User: An aspartate juts from a loop beside a largely nonpolar, helical patch on the RNA-binding protein KhpA, from the Terrabacteria group. That site is the target for a 71-residue minibinder.

Target sequence: MEQLILVIAKALVDHPDEVSVRAVEGDSAVTYELSVHPSDIGKVIGKQGRIAKALRTVVSSAAVKENKRVNVEILS

Starting design: STPIERFQAFSRAAEGTFRGLYEMSRNDPELAAIVRILARAFLAKFERFARRLGTRVPPGARRMLLRVINQ

Predicted starting complex, target first:
Amino acid sequence: MEQLILVIAKALVDHPDEVSVRAVEGDSAVTYELSVHPSDIGKVIGKQGRIAKALRTVVSSAAVKENKRVNVEILS
Amino acid sequence: STPIERFQAFSRAAEGTFRGLYEMSRNDPELAAIVRILARAFLAKFERFARRLGTRVPPGARRMLLRVINQ
Repeated sequence: MEQLILVIAKALVDHPDEVSVRAVEGDSAVTYELSVHPSDIGKVIGKQGRIAKALRTVVSSAAVKENKRVNVEILS
Repeated sequence: STPIERFQAFSRAAEGTFRGLYEMSRNDPELAAIVRILARAFLAKFERFARRLGTRVPPGARRMLLRVINQ
């Protein structure tokens, strides 16, 4: 999962070396915390949040196929 | 490695990722529509980056992204 999020985020941003993903295990779900350079937040969110929604949907679909509940949080 | 070599390696990783997303979305039209949004953003970004480097998006990556966009 982390590699999927990393590949997607690195392709969207201007500072790919500043992209990191951390998995935070919770009781009922895993949260993937995506950190990007502050100037790249808009690129990951996209117009009207379309990119962030697309990313979350892809990750959720992959997690269902792996029997996991997941969240993606975009940090600055 | 050079900036062009790094771009080419990253483009190949993206090609593999979108091949997987294409397969994951094969019988799921809602997911396919979402994967197309990502593929369009990737292709636009890759084309801009290639122009800055004076090179081209690797043909395999371009073809895979277009296949996803046109599915």

How do the two meet?

Reply: Every structure and binding outcome here is a computed prediction, with no experimental measurement behind it. The binder's second helix lays L31, I34, L38, F42 and F46 across the target's helices, while its K45 reaches that loop aspartate, D14. From the first helix, binder F10 and T17 rest on target V7, and binder M24 meets target S61 and A62.

User: What does the swap K45L do?

Reply: Predicted affinity is lower. The lysine forms a salt bridge with target D14 and a hydrogen bond to the backbone of target V13. Leucine can make neither, which may explain the drop, though the mutant has no reliable modelled placement.

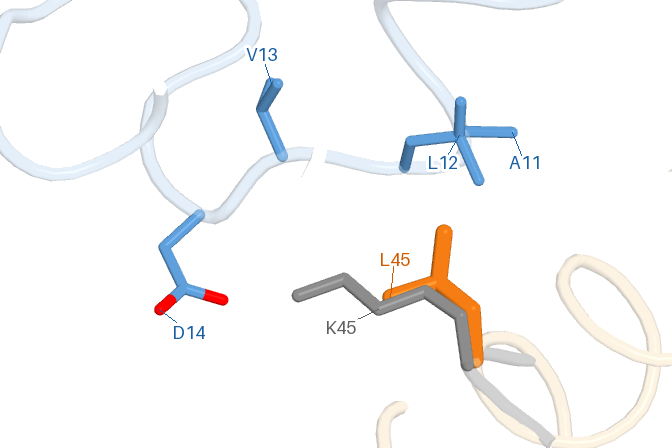
K45L laid onto the earlier design's pose near target V13 and D14, with the old side chain gray, the new one orange and target residues blue. These views use one predicted model apiece and draw its polar contacts as dashes; the text follows the consensus of the predictions, so the two can differ.

User: And M24F, on the first helix?

Reply: Predicted affinity is about the same. Phenylalanine covers target S61 and A62 as methionine does, and leans on target K65 in place of a backbone hydrogen bond. Binder R52 also gains a salt bridge with target D14, but with no net benefit, the starting design stays.

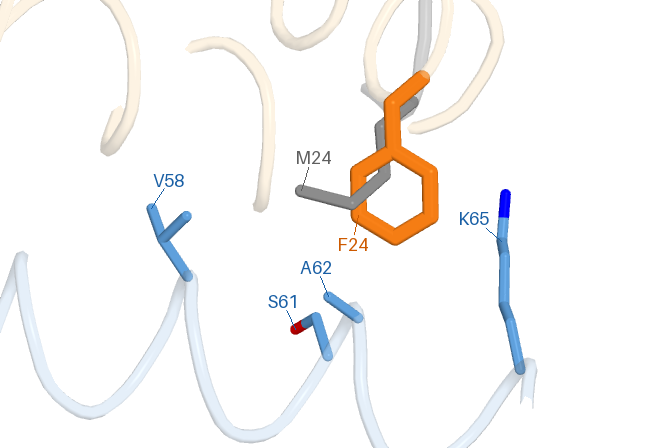
M24F beside target S61, A62 and K65.

User: What about A14L?

Reply: This mutant is a poorer predicted binder. The first-helix alanine only grazes target V7. Leucine may be too bulky there, but its complex is too uncertain to show a cause.

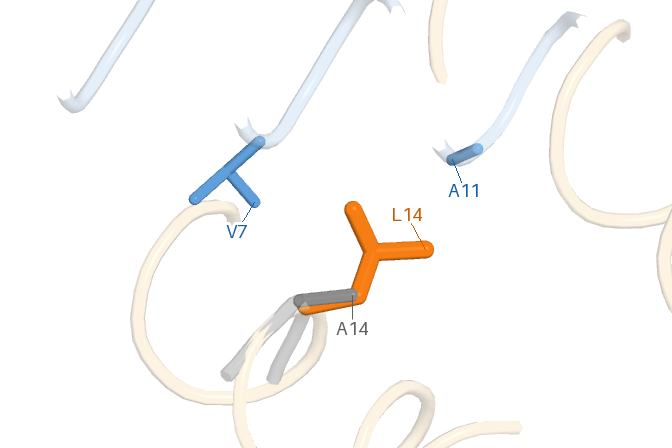
A14L near target V7 and A11.

User: How does I34A fare?

Reply: Predicted affinity is far higher, making this the best design so far. Alanine keeps isoleucine's contacts with target A54 and T57, while binder L31 now reaches target T57 and binder I37 reaches target A54. The smaller side chain probably lets the second helix settle closer.

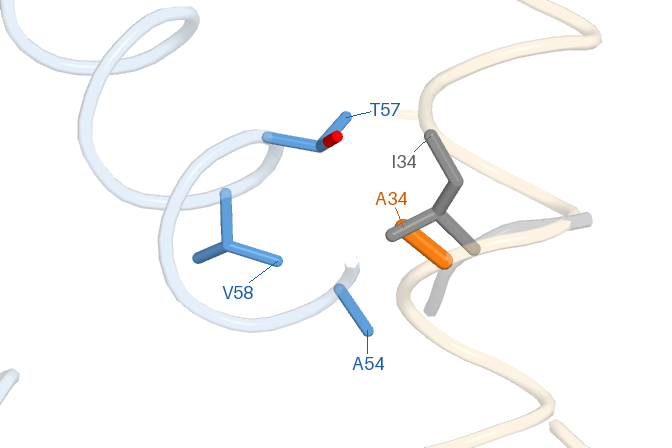
I34A against target A54, T57 and V58.

User: With A34 in the binder, what comes of M24Q+L38A+F42A+F46I?

Reply: The calculation strongly disfavors it. Binder Q24 hydrogen-bonds to target S61, but the two alanines give up the packing on target I8 and its neighbors, and binder I46 loses hold of target A11. Stripping so much nonpolar surface is the likely cause, although no single swap can be blamed.

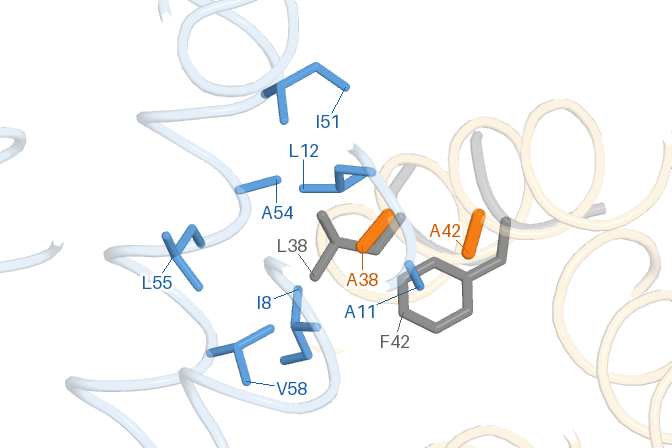
L38A and F42A facing target I8, A11, L12 and V58.

User: And F10I+L31Y+I37Q+A41W?

Reply: It is a far poorer predicted binder, with no dependable docked arrangement. Before the swaps, binder F10 covers target V7, K10 and A11, binder L31 covers target T57, V58 and S61, and binder I37 meets target A54. Binder A41 just brushes target L12 and I51. Tyrosine or tryptophan could crowd the interface, but their effects cannot be separated from the rest.

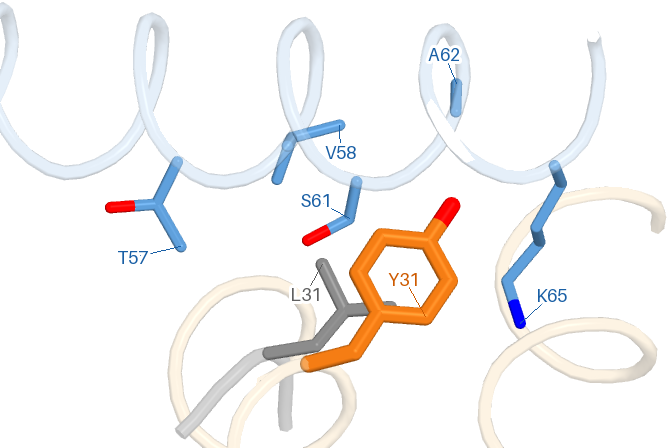
L31Y near target T57, V58 and S61.

User: What does K45L do alongside I34A?

Reply: Predicted affinity is much lower than for the best design so far. Leucine rests on target L12, but the hydrogen bond to target V13 and the salt bridge with target D14 are gone. This loop seems to need a polar partner.

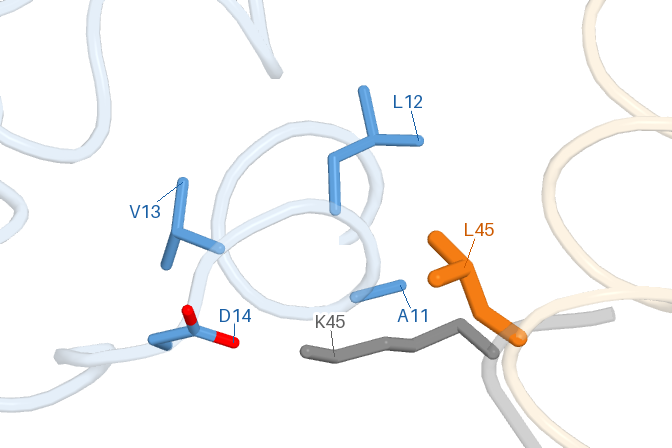
K45L beside target L12, V13 and D14.

User: How about L21F?

Reply: The calculation has no real preference, so leucine stays. From the first helix, leucine touches target V58, and phenylalanine adds target L4 and I8. The ring evidently fits, but wider contact alone does not raise predicted affinity.

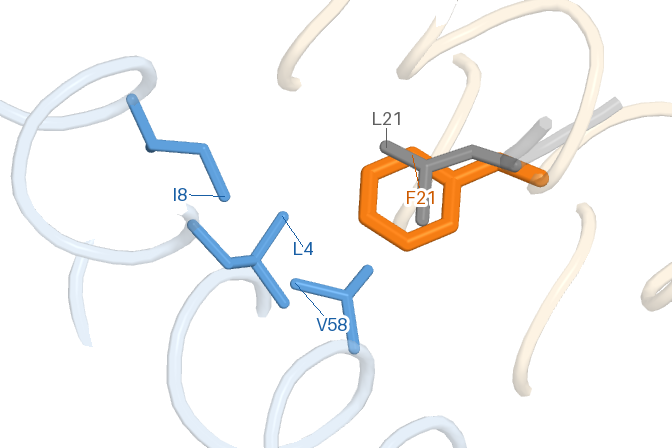
L21F with target L4, I8 and V58.

User: What happens with L21H+L31I+A34N+L38E?

Reply: This mutant is heavily disfavored by the calculation, and its position on the target is unresolved. The original residues all lie on the target helix bearing A54, T57 and V58. Burying polar or charged groups there would cost them their contact with water, a plausible penalty for the set as a whole.

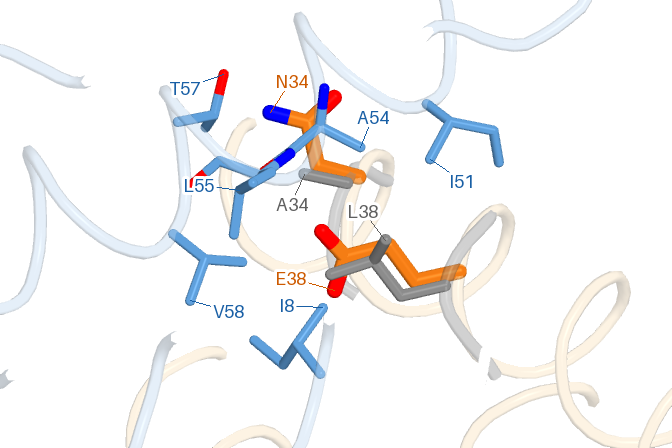
L38E and A34N laid onto the earlier design's pose, near target I8, A54, T57 and V58.

User: And A34T alone?

Reply: Predicted affinity is far lower. Threonine still touches target A54 and T57, but binder L31 and I37 lose the very contacts they gain with alanine. Like isoleucine, threonine branches next to the backbone, so it probably props the helices apart.

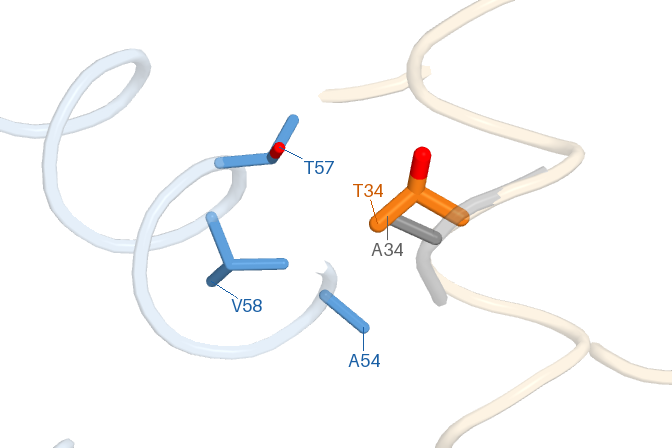
A34T against target A54 and T57.

User: What of L38V, a helical turn along?

Reply: It is a much poorer predicted binder. Leucine spans target I8, A54 and V58, whereas the shorter valine misses V58. Binder L31 also slips off target T57, and new contacts from binder I37 and K45 do not compensate. Reach appears to matter at this central position.

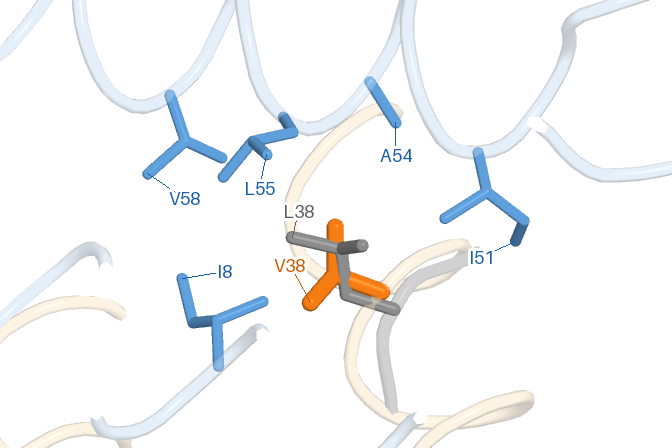
L38V among target I8, A54 and V58.

User: And proline there, L38P?

Reply: The calculation disfavors it by a wide margin, and no trustworthy complex emerges. Proline lacks both leucine's reach and the backbone hydrogen-bond donor that a helix relies on, so it may distort the second helix as well.

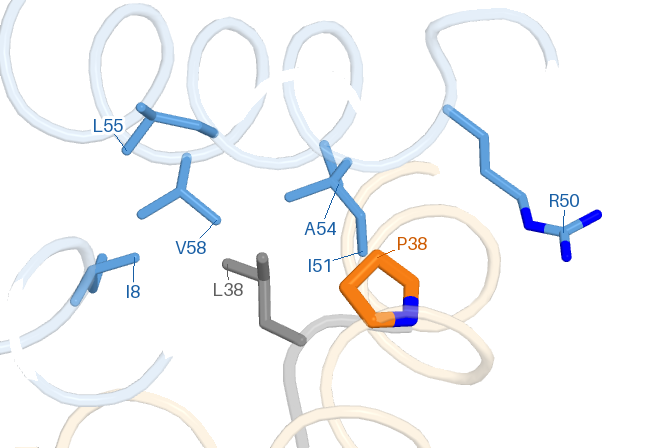
L38P laid onto the earlier design's pose, near target I8, A54 and V58.

User: What does M24E change?

Reply: Predicted affinity is essentially unchanged, and methionine is kept. Glutamate trades packing on target S61 and A62 for a salt bridge with target K65, while binder L31 loses target T57. This position seems to accept quite different chemistries.

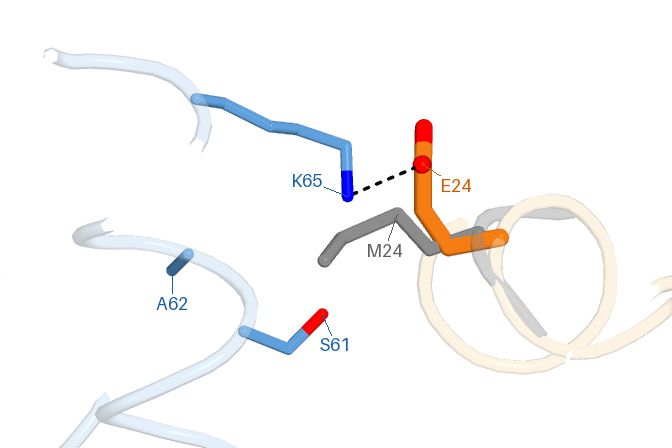
M24E near target S61, A62 and K65.

User: How does F10S+A14R+L38F+F42W do?

Reply: Its predicted affinity is much lower. Binder S10 makes no lasting contact, and binder R14 only skims the surface. Binder F38 adds target L12 and L55, but binder W42 keeps only target A11, and the salt bridge from binder K45 to target D14 disappears. Larger rings may disturb the fit, though the four swaps are confounded.

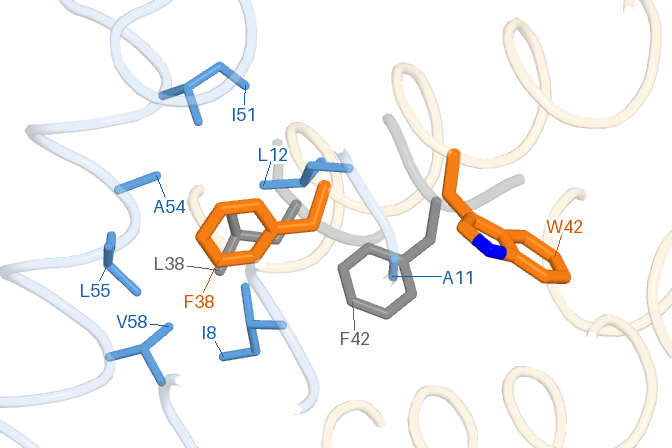
L38F and F42W facing target I8, A11, L12 and L55.

User: What about F42V?

Reply: It is a far better predicted binder and becomes the best design so far, together with I34A. Phenylalanine lies on target V7, I8 and A11, while valine sits on target A11 and L12. Binder F10 also loses target V7. The contacts alone do not explain so large a gain, but a compact nonpolar group may seat the helix more comfortably.

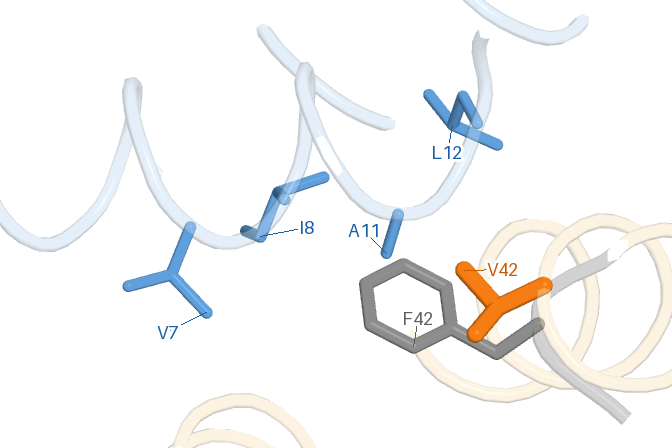
F42V beside target V7, I8, A11 and L12.

User: On that design, what does F49R do?

Reply: Predicted affinity holds about level, so the swap is not carried forward. Phenylalanine hardly reaches target D14, whereas arginine hydrogen-bonds to the backbone of target K10 and V13. Binder K45 loses its own bond to target V13, so one donor may simply displace another.

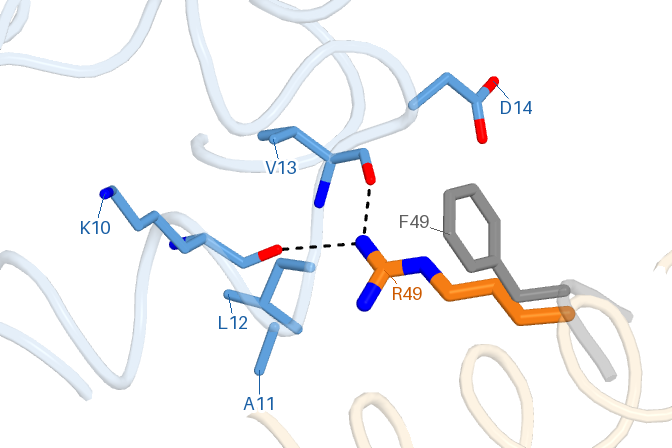
F49R near target K10, V13 and D14.

User: And F10Q+I37R+K45N+F49R?

Reply: The calculation favors this mutant, and all four swaps join the best design so far. Binder Q10 leaves target K10 and A11 for target P16, which binder R49 also meets. Binder N45 keeps lysine's hydrogen bonds to the backbone of target A11 and V13, and binder R52 gains a salt bridge with target D14. Binder R37 extends from target A54 to I51 and R50, despite the like charge of that arginine. Broader coverage of the site's edges may help, but no one swap can take the credit.

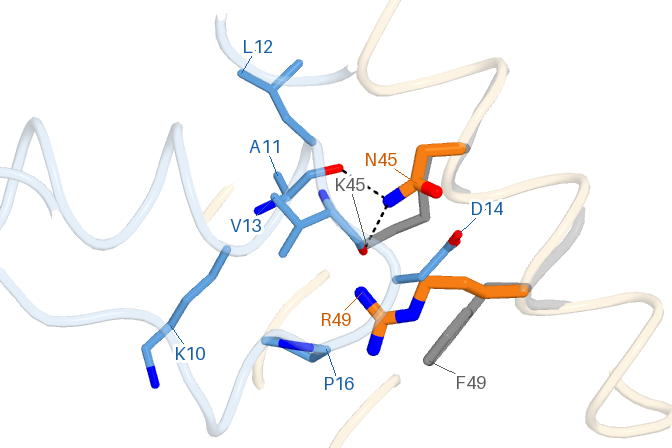
K45N and F49R near target A11, V13, D14 and P16.

User: From there, what about Q10D+L31Q+L38I+F46T?

Reply: It is a comparable predicted binder, and the best design so far stands. Binder D10 and T46 make only glancing contact, while binder Q31 exchanges broader packing for a hydrogen bond to target S61. Binder I38 loses target I8 but holds target A54 and V58 and adds L55. Isoleucine's similar size may be why it is tolerated, at least in this company.

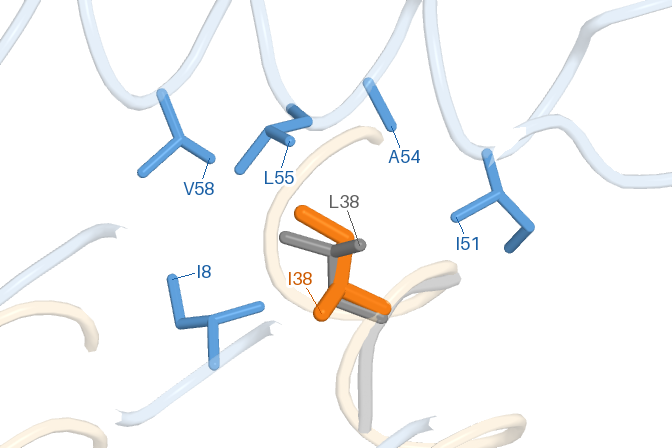
L38I among target I8, A54, L55 and V58.

User: And L38F by itself?

Reply: Predicted affinity is lower. The ring keeps leucine's partners and adds target L12, I51 and L55. However, binder L21, M24 and R37 lose target V58, S61 and A54, respectively, suggesting that the extra bulk pushes its neighbors away.

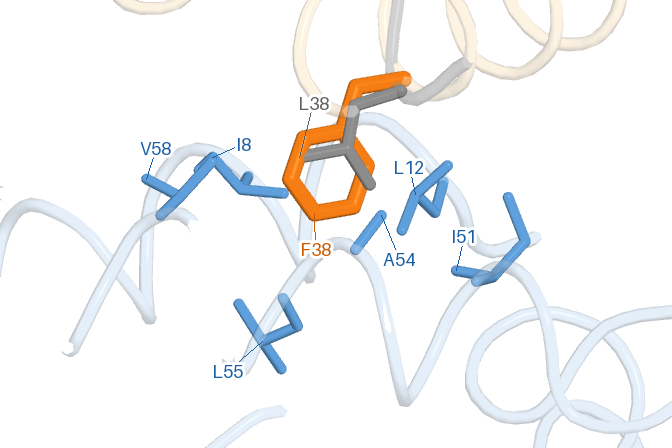
L38F among target I8, L12, I51, A54, L55 and V58.

User: Which design ranks highest overall, and what does this target want?

Reply: The design carrying F10Q+I34A+I37R+F42V+K45N+F49R ranks highest, with far higher predicted affinity than the start and a confidently modelled interface.

Its sequence: STPIERFQAQSRAAEGTFRGLYEMSRNDPELAAAVRRLARAVLANFERRARRLGTRVPPGARRMLLRVINQ

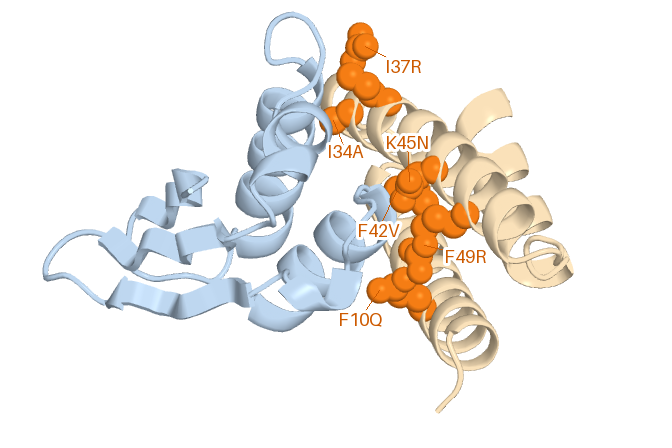
The whole final complex, with the target pale blue, the binder pale orange and side chains that differ from the start as orange spheres.

The predictions favor a second helix whose nonpolar side chains are carefully sized. Binder position 34 does best with tiny alanine against target A54 and T57, and position 42 with compact valine against target A11 and L12. These are the two large gains traceable to single swaps. Between them, position 38 suits a leucine-sized group that reaches target V58.

Around that core, the predictions favor a hydrogen-bond donor, lysine or asparagine, at binder position 45 for the backbone around target V13. Binder Q10, R37, N45 and R49 are favored as a set, with binder R52 pairing with target D14. Binder positions 21 and 24 contribute packing but are more forgiving: both accept phenylalanine, and 24 also takes glutamate.

The calculation argues against isoleucine or threonine at binder position 34, against valine, proline or phenylalanine at 38, and against leucine at 14 or 45. It also disfavors combinations that hollow out the core or put charge in it. A side chain that touches more of the target is not necessarily better, especially when its neighbors lose contact as a result.